Minibinder replacements against an Actinomycetes helix-turn-helix regulator

The target was a helix-turn-helix transcriptional regulator from Actinomycetes, possibly a single domain of it. Its site spanned helices rich in basic residues, adjoining strands and a proline-containing loop.

Target sequence: MAKDDQLFYCPVELALDVIGGKWATIVLSLLKEGVHRYGALRRRVPQVSEKVLVQRLRSLEERGLIARHSDCGKPPLAVSYRLTEEGESLVPVLNALYAWGEQRASRTGIGFVAVAEQASAASP

Starting binder, 64 residues: PSKKARELFEKLRKVDEEDLDAIRKLIRDFLEEEGYDVEEWLDGAVELYAADRDQFEKYIKMLQ

Modelled complex:
Amino acid sequence: MAKDDQLFYCPVELALDVIGGKWATIVLSLLKEGVHRYGALRRRVPQVSEKVLVQRLRSLEERGLIARHSDCGKPPLAVSYRLTEEGESLVPVLNALYAWGEQRASRTGIGFVAVAEQASAASP
Amino acid sequence: PSKKARELFEKLRKVDEEDLDAIRKLIRDFLEEEGYDVEEWLDGAVELYAADRDQFEKYIKMLQ
Repeated sequence: MAKDDQLFYCPVELALDVIGGKWATIVLSLLKEGVHRYGALRRRVPQVSEKVLVQRLRSLEERGLIARHSDCGKPPLAVSYRLTEEGESLVPVLNALYAWGEQRASRTGIGFVAVAEQASAASP
Repeated sequence: PSKKARELFEKLRKVDEEDLDAIRKLIRDFLEEEGYDVEEWLDGAVELYAADRDQFEKYIKMLQ
């Protein structure tokens, strides 16, 4: 049953609401590439404030797209995030968005502030 | 074993809990005073504070 306080015109609008904004897709892409530790995520997106990054991670977790793990049993405290099964189902969508954006940038001469890490090996 | 932890918790209560820059500074000072490797500990501690305050406090107490 749909929520009374949220209506969508089409499935694309719903998808965009779920993956939300620039920072959501960037975080999901980093997780897809294996950047799991919170500190590593923070260092990969230094242009976003820590408050915004935490809010985004919390939102993605509440939506069931990522899972948070903390290893509090042994110092140092290791906090990491991973895609859930539903979050993994977004990977083809993210890849399509990346490919489209890359082709458009090539045609129009637009550069990127940070090198996209979609093709690089992830470091744990 | 909790004197430094109590001081940290009192300082944290005085700042906006969403001001993670201020939170990070306070936690950094605590870790340095207690001799912990800031590079290994700080990011996780700040994230834990933001995600689960009760678990953060339990973890800080455990470090004492």

Nothing here was measured; every structure and outcome was a computed prediction. Each mutant was made from the parent, the best design at that point, and its replacements were kept only if it became the new parent. Replaced positions always belonged to the binder.

The first mutant combined A to G at position 45 and L to M at position 48, both in helix 3. A45 had grazed target L77, while L48 lay against C72 and L77. When these went into the binder, predicted affinity held about level. M48 kept both contacts and reached target V79, suggesting that another nonpolar side chain could serve there.

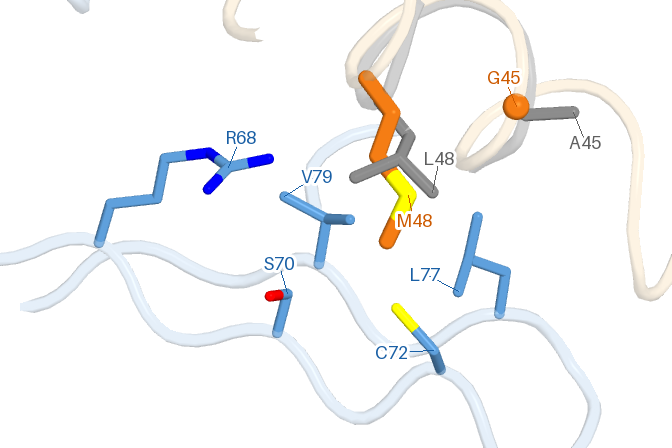
L to M at position 48 and A to G at 45 are shown near target C72, L77 and V79, with old side chains gray, new ones orange and target residues blue. In every panel, a dashed line is a polar contact in that particular model; the text follows the consensus of the predictions, so the two can differ.

Helix 3 next took V to G at position 46, E to K at 47, L to M at 48 and A to G at 50. V46 had brushed target E50, E47 had met Y38, V79 and Y81 and paired with R68, L48 had touched C72 and L77, and A50 had contacted V54 and R58. Built from the parent, this mutant was predicted to be far weaker. It had no reliable bound structure; lysine near target R68 and two helix-loosening glycines were plausible causes.

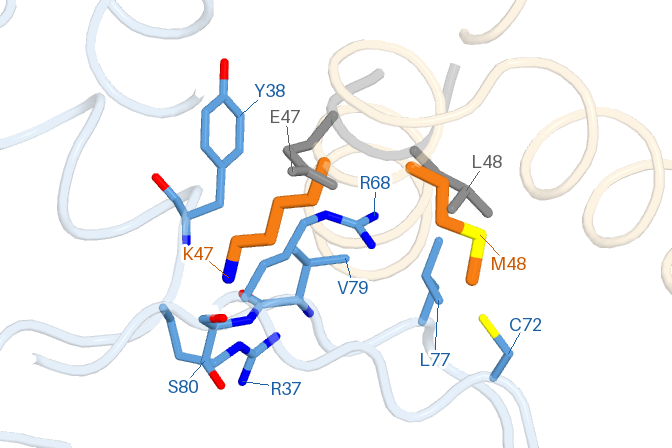
E to K at position 47 and L to M at 48 are overlaid on the parent's pose near target Y38, R68 and L77.

W to E at position 41 came with A to M at position 51. W41 had rested on target P75 and P76, and A51 on R68. The pair improved predicted affinity, and this mutant became the parent. E41 kept both proline contacts and hydrogen-bonded to the backbone of target L77, while M51 extended to target V54 and R58. Either addition could have helped.

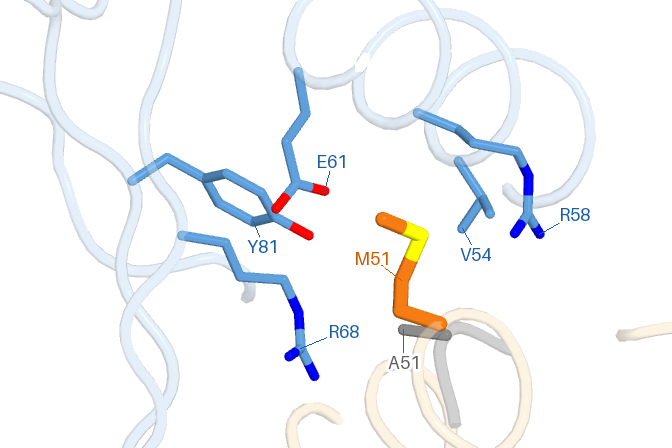
A to M at position 51 is shown with target V54, R58 and R68.

Next came E to I at position 47 and M to S at position 51. E47 had touched target Y38, V79 and Y81, with a hydrogen bond to Y81 and a salt bridge to R68; M51 had covered V54, R58 and R68. These left the binder stronger in the model, making a new parent. I47 nestled among target Y38, V54, V79 and Y81, while S51 kept only R68. That largely nonpolar patch probably suited isoleucine better than a charge, although neither replacement was tested alone.

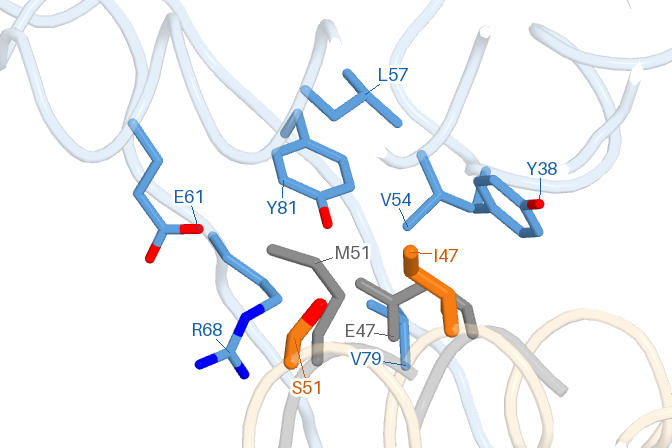
E to I at position 47 and M to S at 51 are shown with target Y38, V54, R68, V79 and Y81.

D to E at position 43 accompanied A to K at position 45. D43 had touched target Y38 and G39 and paired with R42; A45 had skimmed L77. The combination was a large loss for predicted binding. E43 lost target Y38 and approached E50, suggesting charge repulsion, and binder E41 lost its hydrogen bond to target L77.

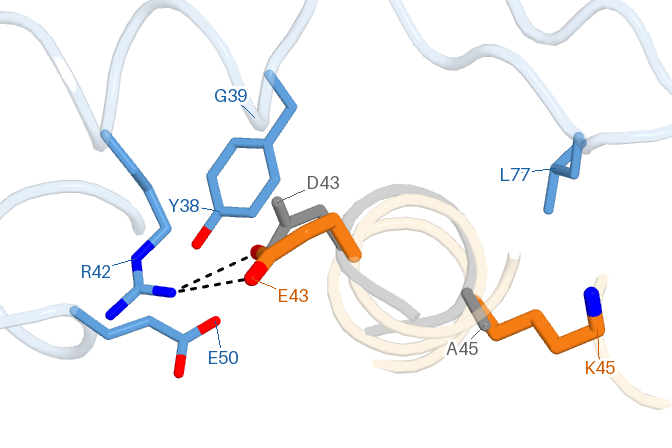
D to E at position 43 and A to K at 45 are shown with target Y38, R42, E50 and L77.

L to F at position 20, in helix 2, joined L to D at position 48. L20 had contacted target E50, K51 and V54, and L48 had touched L77. With both in place, predicted affinity fell sharply. F20 kept the same partners, and D48 bonded to target R68 and S70. Those bonds may not have repaid the cost of burying a charge beside target L77.

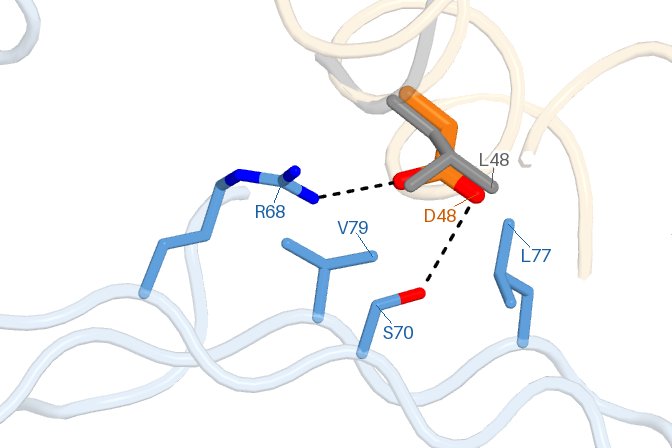
L to D at position 48 is shown with target R68, S70 and L77.

Another mutant carried E to D at position 18, L to F at 20, Y to W at 36 and M to I at 62. E18 had paired with target R58, L20 had met E50, K51 and V54, Y36 had lacked a steady partner, and M62 had lain along G73, K74 and P75. It was modelled as the stronger binder and became the parent. From the binder's loops, D18 touched target K51 and W36 reached P75. F20 kept leucine's partners, while I62 made only glancing contact. Tryptophan against proline was one plausible contributor.

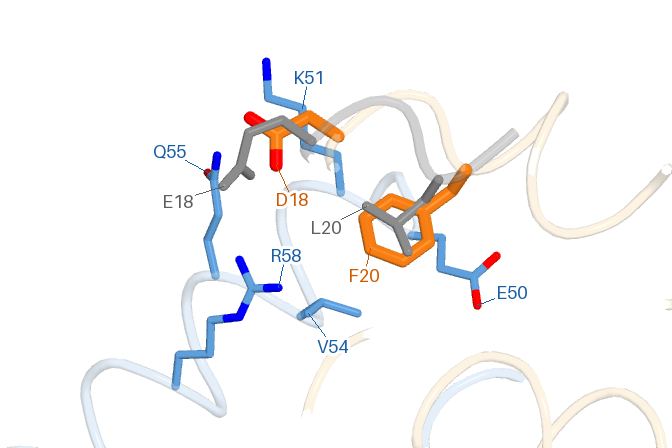
L to F at position 20 and E to D at 18 are shown with target E50, K51, V54 and R58.

R to W at position 24 was paired with Y to T at position 59, in helix 4. R24 had formed a salt bridge with target E50, close to R42; Y59 had touched C72 and L77 and hydrogen-bonded to the L77 backbone. The replacements greatly weakened predicted affinity. W24 met target E50 without a complementary charge, and T59 scarcely reached L77, so both probably gave up useful interactions.

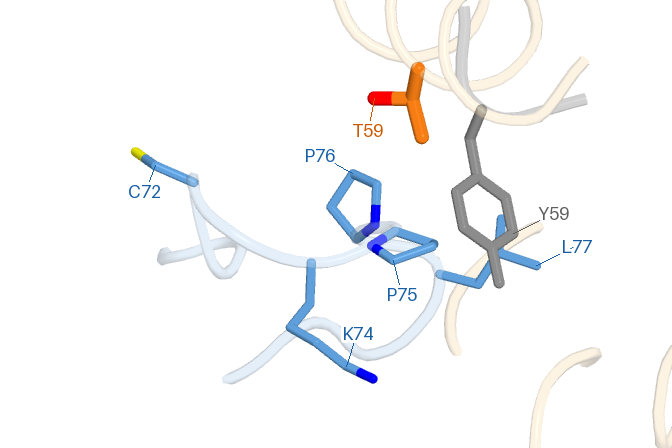
Y to T at position 59 is shown with target C72 and L77.

F to L at position 20 and I to M at 62 restored earlier residues, alongside E to D at 39 and Q to E at 55. F20 had covered target E50, K51 and V54; the others had made faint or no steady contact. The set left an about equally good binder by prediction, and the parent stayed. L20 lost target V54, while M62 regained G73, K74 and P75. The effects may have been small or offsetting.

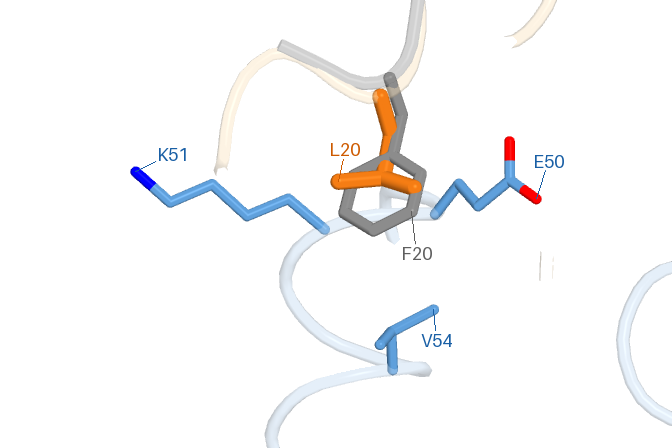
F to L at position 20 is shown with target E50, K51 and V54.

R to T at position 24 came with E to R at 40, I to V at 47 and L to I at 63. R24 had paired with target E50, E40 had grazed P76 and L77, I47 had occupied the nonpolar patch, and L63 had touched P75. Together they were a loss for predicted binding. T24 lacked the salt bridge and V47 no longer reached target V54 or Y81. These were the likelier causes, since positions 40 and 63 kept their contacts.

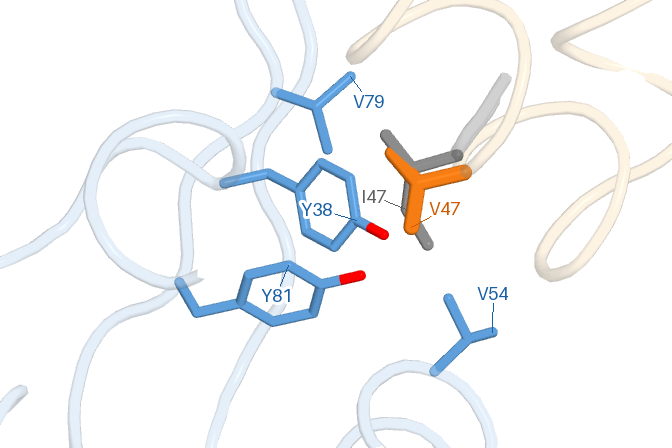
I to V at position 47 is shown with target Y38, V54, V79 and Y81.

The next set was D to N at position 43, L to Y at 48, S to P at 51 and Y to G at 59. D43 had paired with target R42 and R43, S51 had touched R68, and L48 and Y59 had shared C72 and L77. When these went in, predicted affinity dropped steeply. No dependable binding arrangement emerged. The lost charge, the lost ring at 59 or a proline within the helix could each have contributed.

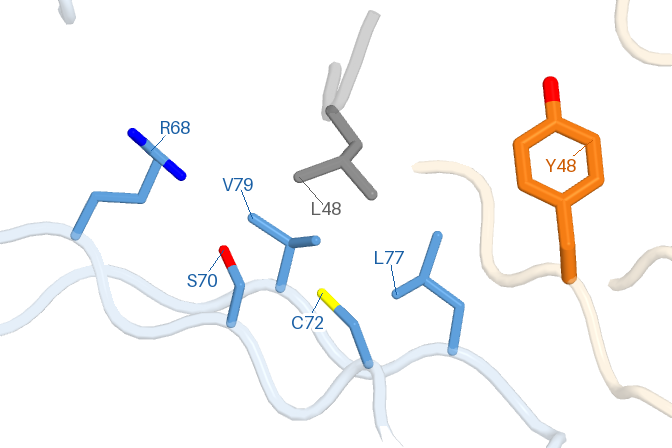
L to Y at position 48 is overlaid on the parent's pose near target C72, L77 and V79.

W to Y at position 36 accompanied L to R at position 48. W36 had rested on target P75, and L48 on C72 and L77. Against its parent, this mutant was computed to be weaker. R48 hydrogen-bonded to the target backbone at D71 and L77, but Y36 only brushed P75, and binder Y59 lost its C72 contact and hydrogen bond. Looser packing on the loop probably outweighed the new bonds.

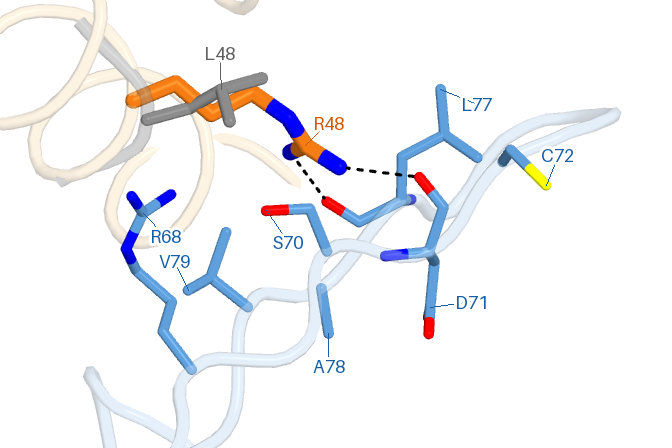
L to R at position 48 is shown with target D71, C72, L77 and V79.

D to E at position 18 joined E to D at 39, I to G at 47 and Y to F at 59. D18 had touched target K51, E39 nothing steadily, I47 the nonpolar patch, and Y59 both C72 and L77. This set severely weakened predicted affinity. The binder could not be placed reliably, perhaps because glycine left the patch uncovered and phenylalanine lacked tyrosine's hydroxyl.

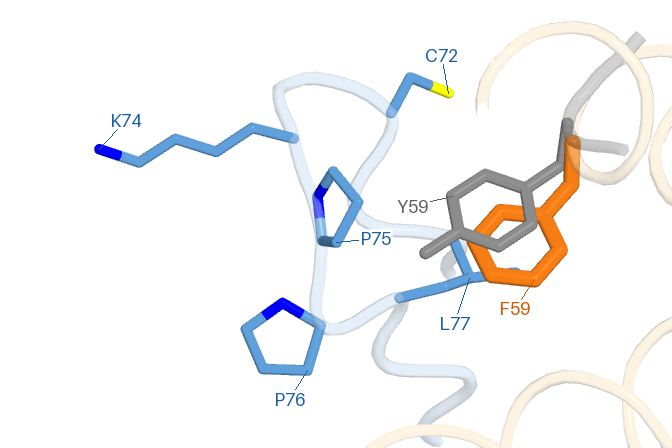
Y to F at position 59 is shown with target C72 and L77.

F to N at position 20 came with E to R at 40, E to D at 41 and L to I at 63. F20 had covered target E50, K51 and V54, E40 had skimmed P76 and L77, E41 had held P76 and the L77 backbone, and L63 had met P75. These left a far weaker binder in the model. With no trustworthy complex, lost packing at 20 and shorter reach at 41 remained guesses.

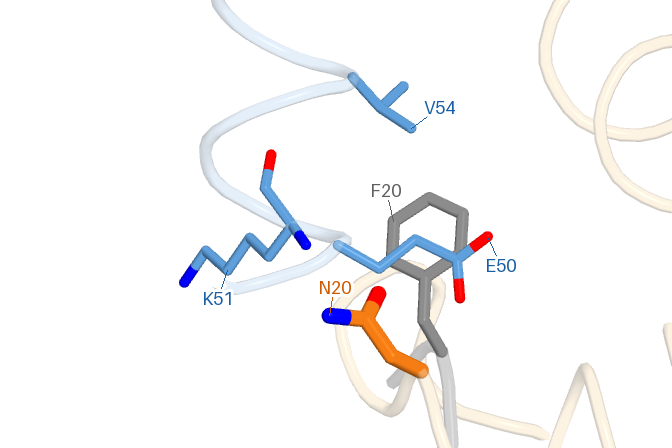
F to N at position 20 is overlaid on the parent's pose near target E50, K51 and V54.

Another mutant combined F to Y at position 20, D to E at 43, L to R at 48 and Y to F at 59. F20 had touched target E50, K51 and V54, D43 had paired with R42 and R43, and L48 and Y59 had shared C72 and L77. The result was a loss for predicted binding. Y20 kept its partners and R48 bonded to the target backbone, but E43 again neared target E50, and F59 lost C72 and the L77 hydrogen bond. Repulsion and poorer loop contact were likely costs.

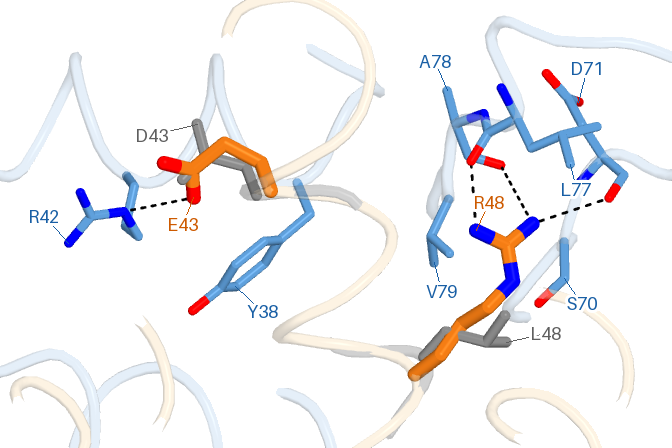
L to R at position 48 and D to E at 43 are shown with target R42, D71, L77 and A78.

R to K at position 24 was tried with S to G at position 51. R24 had paired with target E50, and S51 had touched R68. Once both were introduced, predicted affinity fell a long way. K24 kept the salt bridge and G51 still grazed target R68, so the contacts did not explain a loss this large.

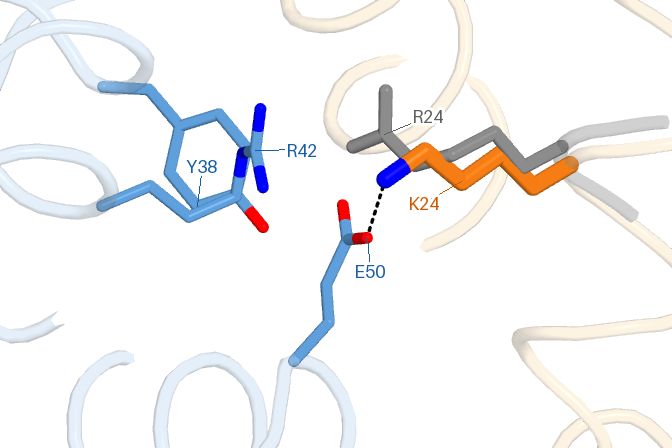
R to K at position 24 is shown with target Y38, R42 and E50.

R to L at position 24 accompanied A to L at position 50. R24 had paired with target E50, and A50 had made a backbone hydrogen bond with R58. This mutant was predicted to bind much more weakly than its parent. L24 lost the salt bridge, and L50 reached target V54 while binder F20 lost K51 and V54, suggesting that the added bulk displaced its neighbor.

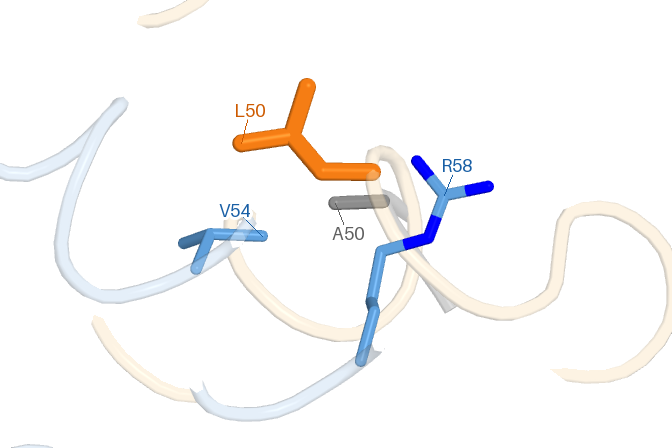
A to L at position 50 is shown with target V54 and R58.

F to Y at position 20 joined I to P at position 47. F20 had met target E50, K51 and V54, and I47 had touched Y38, V54, V79 and Y81. The pair greatly reduced predicted affinity. Y20 kept its contacts, but P47 retained only target Y38 and V79. Binder D43 and A50 lost their bonds to target R42 and R58, respectively, consistent with proline distorting helix 3.

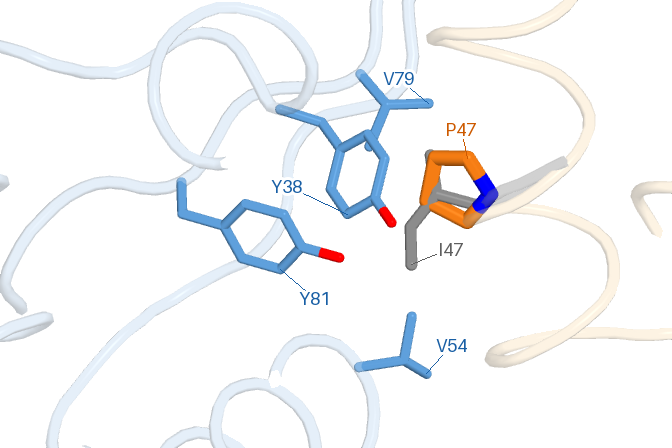
I to P at position 47 is shown with target Y38, V54, V79 and Y81.

The best design was the seventh mutant, predicted to bind far better than the start. It had accumulated D18, F20, W36, E41, I47, S51 and I62.

Final sequence: PSKKARELFEKLRKVDEDDFDAIRKLIRDFLEEEGWDVEEELDGAVILYASDRDQFEKYIKILQ

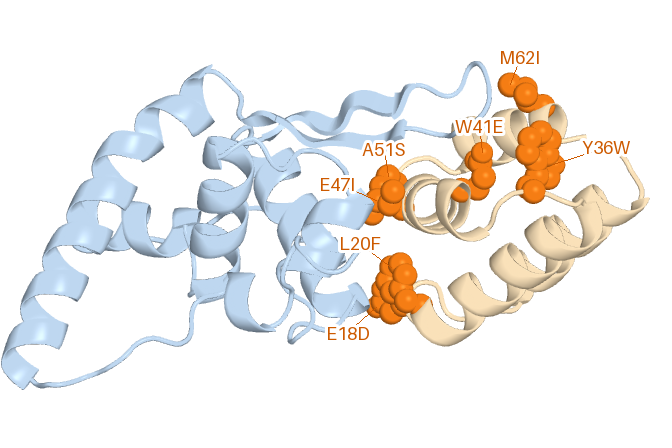
The final complex is shown with the target pale blue, the binder pale orange and side chains that differ from the start as orange spheres.

Because replacements came in groups, preferences at single positions were inferences. The predictions favored an interface centered on binder helix 3: isoleucine at 47 against target Y38, V54, V79 and Y81, leucine or methionine at 48 beside C72 and L77, and a short acid at 43 facing R42 and R43. Small residues, alanine at 50 and serine at 51, completed that face. Along the target loop, they favored tryptophan at 36 on P75, with glutamate at 41 and tyrosine at 59 bonding to the L77 backbone. In binder helix 2, they favored phenylalanine or leucine at 20 and arginine at 24 opposite target E50.

The predictions disfavored mutants with a charge at 48, a longer acid at 43, a smaller residue at 47, bulk at 50, or any tested replacement of binder R24 or Y59. Glycine or proline in helix 3 accompanied large predicted losses, except for glycine at the lightly contacting position 45.